# Nanobody variants against a nickel superoxide dismutase maturation protease

The target is a nickel-type superoxide dismutase maturation protease from Colwelliaceae, or possibly one domain of it. The binding site consists mostly of strands and their adjoining loops.

Target sequence: MLGFHFCKVRGMSMSPDIPENSYIFIVPWLRLRQLKEGSILKVFHPKHGFIVKSLAKIDRNGLFWLKGLHKSSMPIEKLGPVGKSQILGKVLLVFPPK

Starting nanobody (VHH): EVQLVESGGGLVQPGGSLRLSCAASGFTFSSYFMSWVRQAPGKGLEWVAVIWDDGSNTDYVDSVKGRFTISRDNAKKSLYLQMNSLRAEDTAVYYCARQSFEVTSPPGDPYDVRGQGTLVTVSS

Predicted structure:
């Protein structure tokens, strides 16, 4: 449903690589064919809304385990895995504030 | 002015059913993911269900799967929650909530608009 789009990032979980108040450019159709450990993904999470996280692993059930890059990030176990349908796209470009 | 107005709550016996409605106004309803959240007495907010902007996907908290159905009618700017097989632990104030477009790091409030809530009481 969502195509190519920009969105604004709030919060510190991807700092300093994606600083707070950055704009990010999201590409939807590249997401599932070229996803690997370290890919930066826009994801919808039922409890947390739209989030940006790094792909940590894909488990044998096909679930995607996500992490932030900042020390304050929610631990991978507490965030939990997400399904393929929750992945909205891959971050292609980051435009930091200022 | 952006508004969400919930209705359909009430008193019901265990095993009963209710249908909650939420009327949206003042924004492009069809552009937003929408959720139902609830707050039981003395507890924090619990996410219950979400439906995507076009209705293509839904998800539910495990405790309500198979009993509750979220739906939307974008032409009527309305969100619904059909609640079946109600249990005492479903007693709560239920809120219609609009998902923010902003990408946030946890924790944060992912909802930028909520209604006033509608009370559901399940009591034998």
């Amino acid at each position: 449903m969502l195509g190519f789009h920009f969105c604004k990032v709030r919060g510190m979980s991807m700092s300093p690589d994606i600083p707070e108040n950055s704009y990010i450019f999201i590409v939807p159709w590249l997401r599932l064919r070229q996803l690997k450990e370290g890919s930066i993904l826009k994801v919808f999470h039922p409890k947390h809304g739209f989030i940006v996280k790094s792909l940590a692993k894909i488990d044998r059930n096909g679930l995607f385990w996500l992490k932030g890059l900042h020390k304050s990030s929610m631990p991978i176990e507490k965030l939990g895995p997400v399904g393929k349908s929750q992945i909205l796209g891959k971050v292609l470009l980051v435009f930091p504030p200022k | 002015e952006v508004q969400l107005v919930e209705s359909g709550g009430g008193l019901v016996q265990p095993g009963g059913s209710l249908r909650l409605s939420c009327a949206a106004s003042g924004f492009t309803f069809s552009s937003y993911f929408m959720s139902w959240v609830r707050q039981a007495p003395g507890k924090g907010l619990e996410w219950v269900a979400v439906i995507w902007d076009d209705g293509s996907n839904t998800d539910y908290v495990d405790s309500v799967k198979g009993r509750f159905t979220i739906s939307r009618d974008n032409a009527k700017k309305s969100l619904y929650l059909q609640m079946n097989s109600l249990r005492a632990e479903d007693t709560a104030v239920y809120y219609c909530a609009r998902q923010s477009f902003e990408v946030t790091s946890p924790p944060g409030d992912p909802y930028d608009v909520r209604g006033q809530g509608t009370l559901v009481t399940v009591s034998s």

Numbering runs sequentially along each chain, with no antibody scheme. Every structure and every effect on binding described here is computed, not measured.

In the starting model, the binder's F33, V50, W52 and Q99 gather around target F44, while its W47 and D59 rest against target P46. CDR3 lies along the target segments C7 to S13 and H48 to V52. Each round is compared with the baseline, the best design up to that point.

## Round 1: P110T

P110T, in CDR3, gives a large predicted loss. The proline rests against target H48, and with threonine the nanobody can no longer be placed reliably on the target. Proline also restricts the backbone, so the edit may cost loop shape as well as packing. The baseline stands.

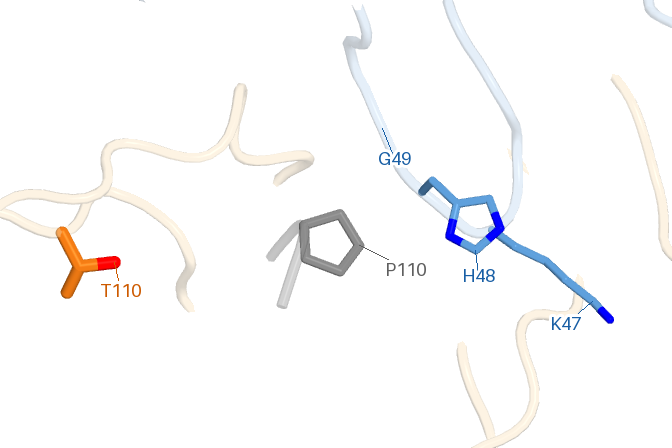
P110T, overlaid on the baseline pose near target K47, H48 and G49, with the old side chain gray, the new one orange and target residues blue. Each close-up shows one of several predicted models, with close polar atoms joined by dashes; the text counts only contacts that most of the models share.

## Round 2: P110Q

P110Q is also predicted to bind far worse, and is dropped. Glutamine is longer and more flexible than threonine, yet it too leaves no trustworthy complex. The shared result suggests that what matters beside target H48 is the proline ring itself.

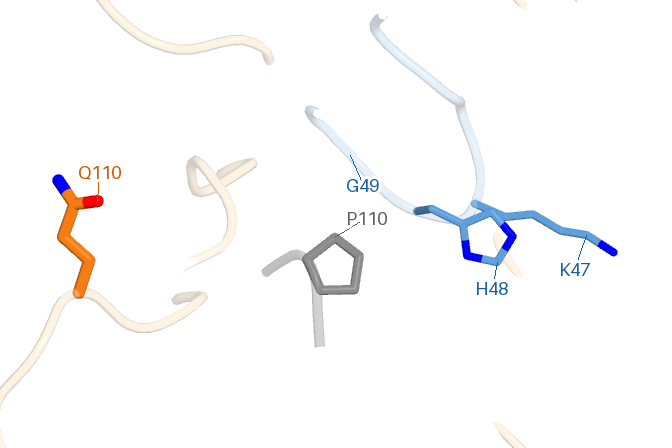
P110Q, overlaid on the baseline pose beside target K47, H48 and G49.

## Round 3: W52I+V103A

W52I+V103A brings a large predicted loss. In the baseline, W52 of CDR2 contacts target F44 and Q86, while V103 of CDR3 nestles among target C7, V9, K42, F50, I51 and V52. Both edits remove nonpolar surface, which may be why the docking becomes uncertain. Their effects cannot be separated, and neither is kept.

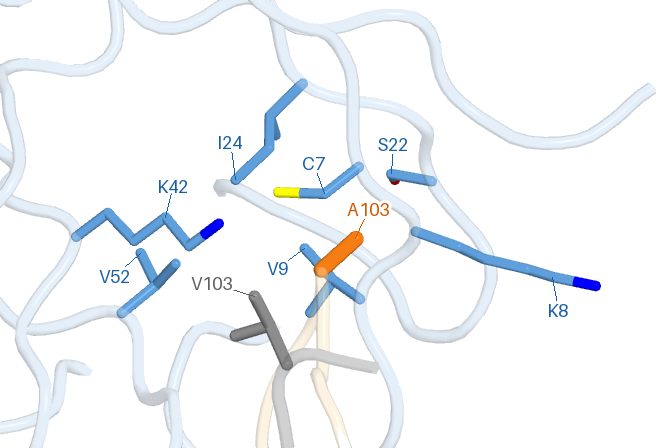
V103A, overlaid on the baseline pose among target residues including C7, V9, K42 and V52.

## Round 4: F33P

With F33P, in CDR1, the nanobody is predicted to bind far worse. The phenylalanine forms an aromatic cluster with target F44 and F50, whereas the proline variant has no dependable binding mode. Proline removes both the aromatic ring and a backbone NH, so packing or local conformation could be responsible. F33 stays.

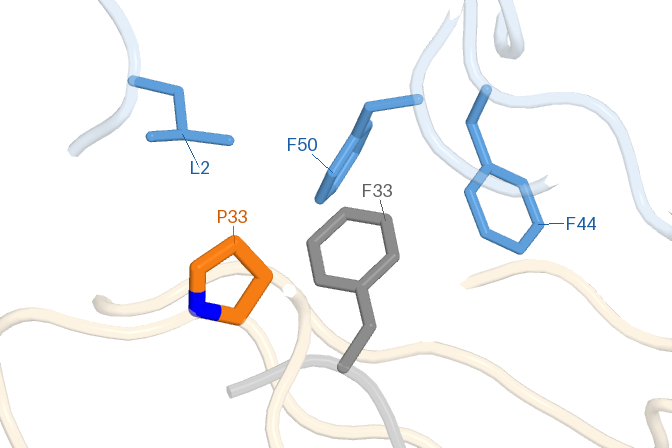
F33P, with target L2, F44 and F50.

## Round 5: F33N

F33N likewise produces a large predicted loss and is set aside. Asparagine keeps the backbone NH, but is small and polar for a place against target F44 and F50, and the complex is again ill defined. The missing aromatic ring is the simplest explanation for both results at this position.

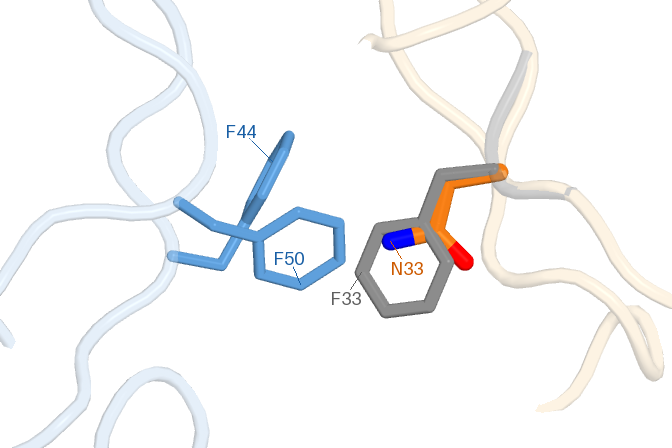
F33N, overlaid on the baseline pose next to target F44 and F50.

## Round 6: S105Q+P110N

The CDR3 pair S105Q+P110N is predicted to bind far worse. In the baseline, S105 fits against target G11 and hydrogen-bonds with R10 and S13, while the binder's P110 meets target H48. The variant's placement is too uncertain to read. Given the earlier proline edits, P110N might account for the loss alone, so S105Q cannot be judged. Neither goes forward.

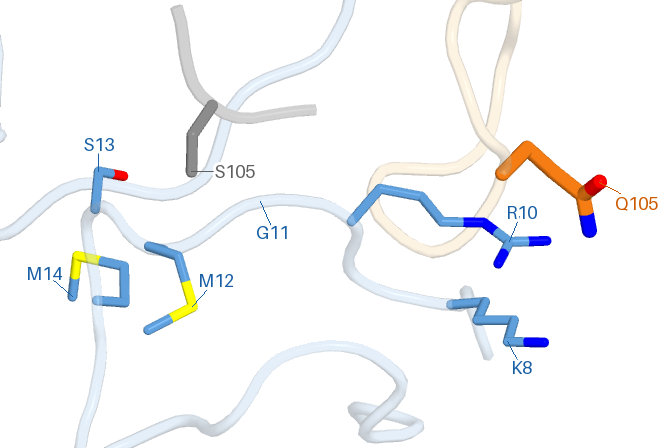
S105Q, overlaid on the baseline pose along target R10, G11, M12 and S13.

## Round 7: D59I

D59I, in CDR2, leads to a large predicted loss. The aspartate lies against target P46, which might seem a reasonable neighbour for isoleucine, yet the variant has no convincing placement. That contact does not explain the result. The starting design remains the baseline.

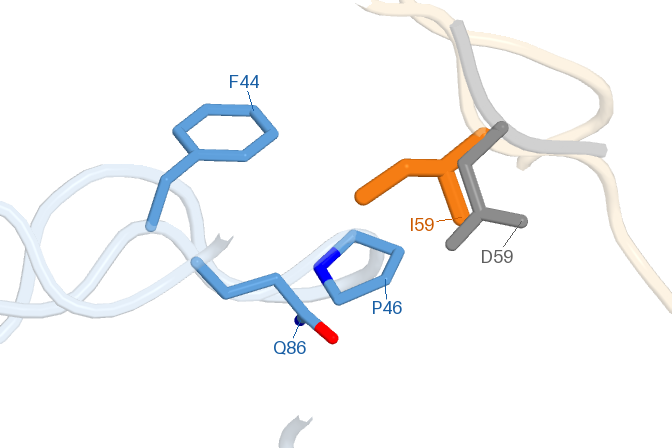
D59I, with target F44, P46 and Q86.

## Round 8: T104D

T104D, in CDR3, gives a predicted gain and becomes the baseline. Threonine holds target F50 through a main-chain hydrogen bond. Aspartate keeps that bond and adds a salt bridge to target K53, hydrogen bonds to S13 and the V52 backbone, a main-chain bond with G11, and packing against I51.

A carboxylate suits this gathering of donors and positive charge. That apparently outweighs the cost nearby, where the binder's S105 gives up hydrogen bonds to the target's R10 backbone and S13 side chain, and its V103 loses contact with target K42.

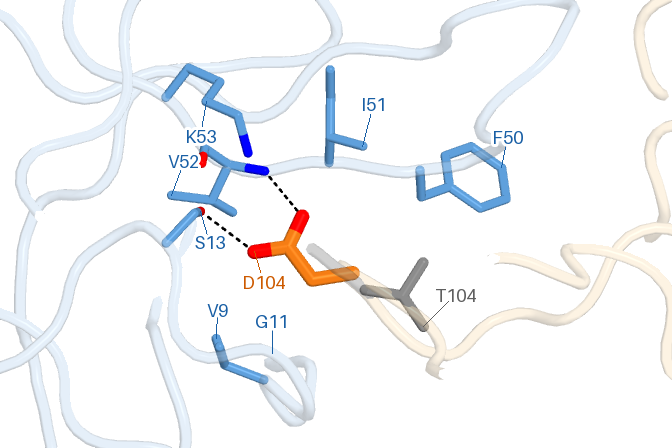
T104D, with target residues including G11, S13, F50, V52 and K53.

## Round 9: D54L+F101D

D54L+F101D is predicted to bind better, and both edits join T104D in the baseline. Position 54, in CDR2, makes no lasting target contact as either residue. In CDR3, F101 only grazes target F50, and D101 brushes target M1, C7 and F50.

Elsewhere, binder V103 regains target K42 and binder S105 settles against target G11 and S13, while D104 loses its hydrogen bonds with target G11, S13 and V52. These exchanges do not clearly explain the gain, and neither edit can take the credit alone.

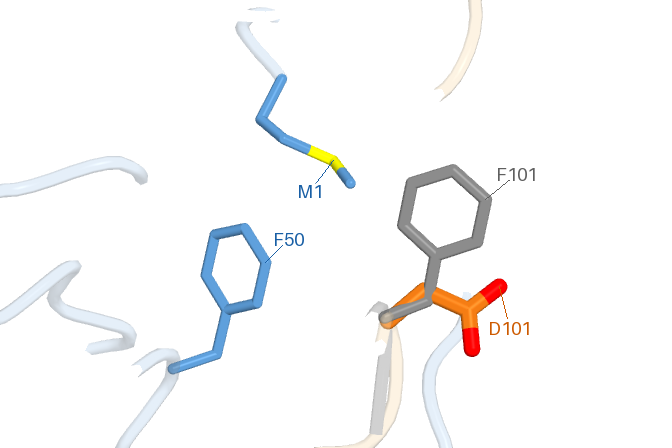
F101D, with target M1 and F50.

## Round 10: S100T

S100T, in CDR3, is a predicted loss and is not kept. Serine and threonine both just skim target F50. The binder's D104 recovers its bonds with target G11, S13 and V52, but its S105 no longer sits against target G11 and S13. The branched side chain may shift the loop, though the direct contacts offer no explanation.

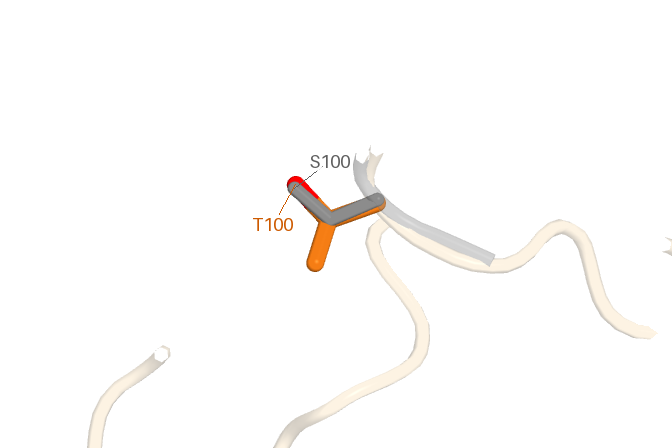
S100T, with no target residue near enough to be drawn.

## Round 11: D53A

The CDR2 edit D53A is predicted to bind worse, leaving the baseline unchanged. Aspartate has a glancing contact with target M1, and alanine has no persistent contact. The binder's D104 and S105 trade contacts just as they do with S100T, which hints at an indirect effect on CDR3.

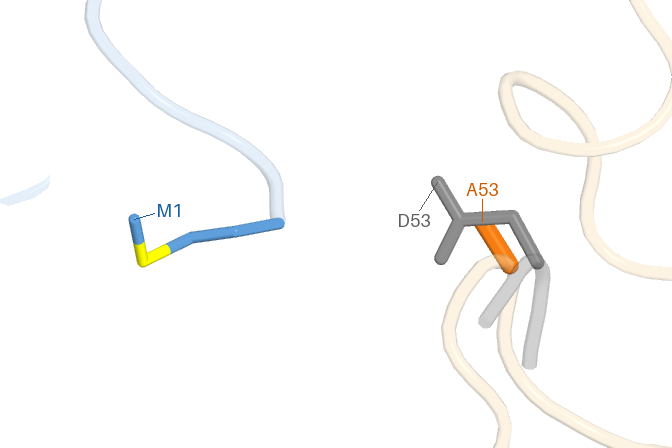
D53A, with target M1.

## Round 12: S105D

S105D leaves predicted binding about the same. Serine rests against target G11 and S13. Aspartate forms a salt bridge with target K53, hydrogen-bonds with S13 and the M74 backbone, and touches S73. Meanwhile binder W47 picks up target K47, and binder V103 loses target C7.

The binder's D104 already pairs with target K53, so another carboxylate may add little once it has paid for shedding water and sitting beside a like charge. The baseline keeps serine.

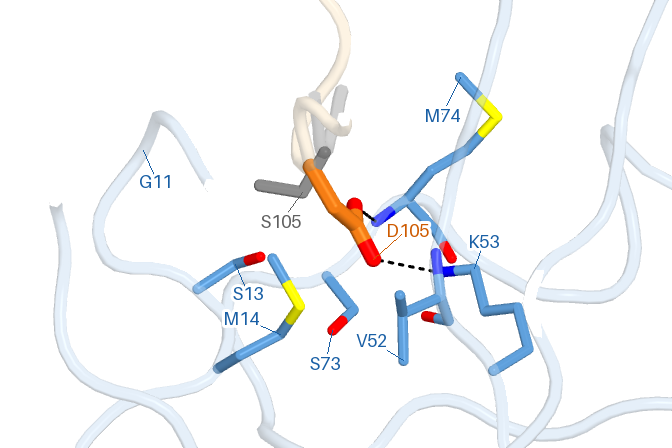
S105D, with target residues including G11, S13, K53, S73 and M74.

## Round 13: V103D

V103D causes a large predicted loss. Valine fills the mostly nonpolar hollow around target C7, V9, F50, I51 and V52, while its backbone hydrogen-bonds with those of target K8 and R10. With aspartate, no credible complex emerges, probably because burying a charge there is costly. This edit isolates the position, as W52I+V103A does not, and valine stays.

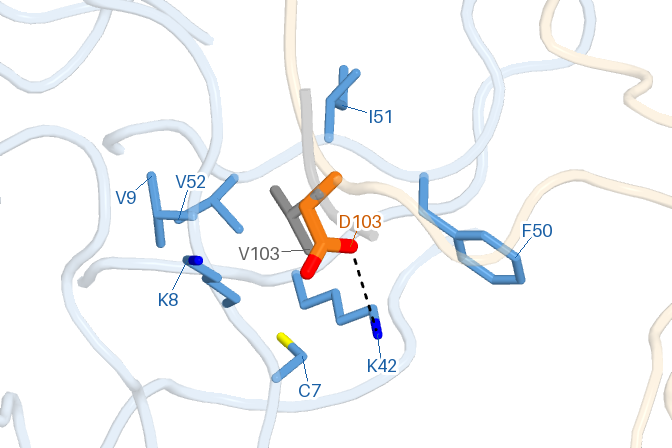
V103D, with target residues including C7, V9, K42, F50 and V52.

## Round 14: P106D

With P106D, in CDR3, the design is predicted to bind worse. The proline leans on target M74, whereas aspartate meets target G11 and hydrogen-bonds to the M12 and S13 backbone. Binder S105 loses its packing with target G11 and S13, and binder V103 loses target V9. The new bonds seem not to repay the disturbed neighbours and lost rigidity, and the proline is retained.

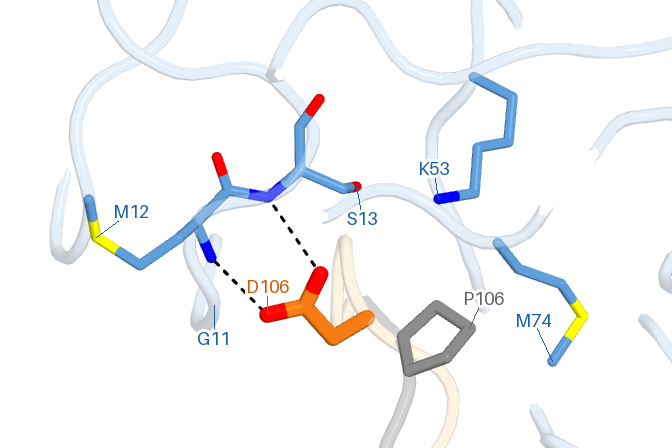
P106D, with target G11, M12, S13, K53 and M74.

## Round 15: D53F

D53F results in a predicted loss and is discarded. Phenylalanine lies against target L2 in place of aspartate's faint contact with target M1. Since small and large nonpolar replacements both fare worse, the aspartate may help organize the binder's own loops or complement this basic target's charge. The contacts do not settle the matter.

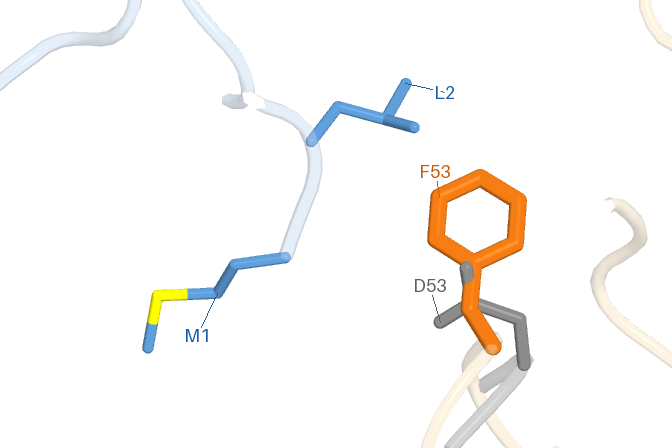
D53F, with target M1 and L2.

## Round 16: Q99Y

Q99Y, at the base of CDR3, is predicted to bind better and is carried forward. Glutamine contacts target F44. Tyrosine keeps that contact, extends to target P46 and G49, and hydrogen-bonds to the P46 backbone. Binder V50 also reaches target P46, although binder S105 slips off target G11. The ring plausibly fills out the aromatic patch while its hydroxyl anchors it to the target loop.

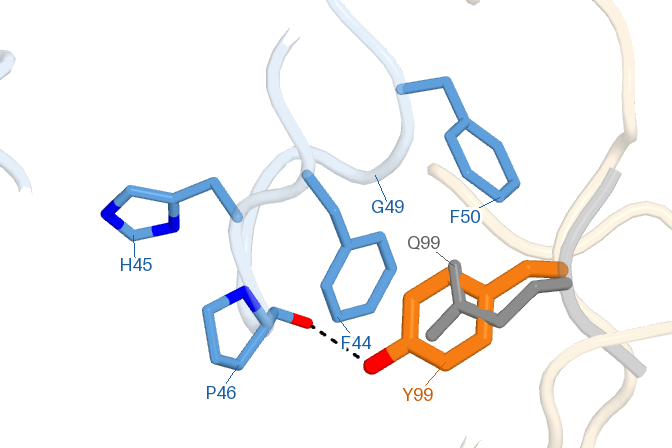
Q99Y, with target F44, H45, P46, G49 and F50.

## D54L+Q99Y+F101D+T104D

The best design overall carries D54L+Q99Y+F101D+T104D. It is predicted to bind far better than the start, with moderate confidence in the modelled interface. In this model D104 again hydrogen-bonds with target G11, S13 and V52. Those bonds come and go between variants, while its links to target K53 and F50 persist.

Final sequence: EVQLVESGGGLVQPGGSLRLSCAASGFTFSSYFMSWVRQAPGKGLEWVAVIWDLGSNTDYVDSVKGRFTISRDNAKKSLYLQMNSLRAEDTAVYYCARYSDEVDSPPGDPYDVRGQGTLVTVSS

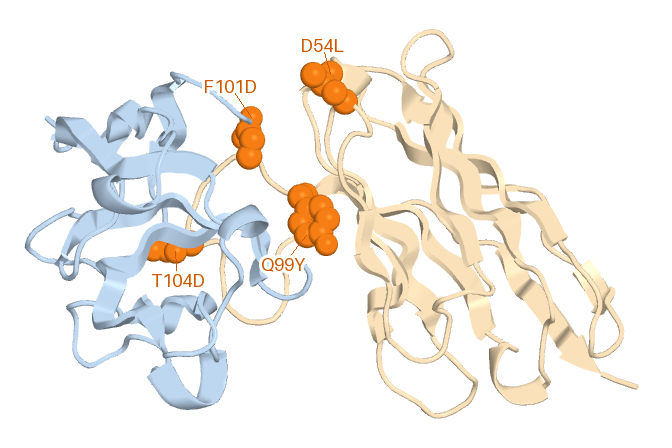
The whole final complex, with the target pale blue, the binder pale orange and the side chains that differ from the start as orange spheres.

## What this target wants from a binder

Around target F44, P46 and F50, the predictions favor aromatic packing, with phenylalanine at binder position 33 and tyrosine at 99. The binder's W47, V50 and W52 complete that surface, though none is edited alone.

Along CDR3, they favor valine at 103 in the nonpolar hollow, aspartate at 104 facing target K53, and proline at 110 against target H48. Main-chain hydrogen bonds from 103 and 104 tie the loop down, and binder E102, which is never varied, forms a salt bridge with target R10. The binder's L54 and D101 are supported only as a pair.

The predictions argue against a charge at binder position 103, removing the ring at 33, or replacing the prolines at 106 and 110. They also favor keeping the binder's D53, D59 and S100, despite their modest contacts. Negative charge has to be placed precisely: aspartate is a predicted gain at 104, about neutral at 105, a loss at 106 and a large loss at 103.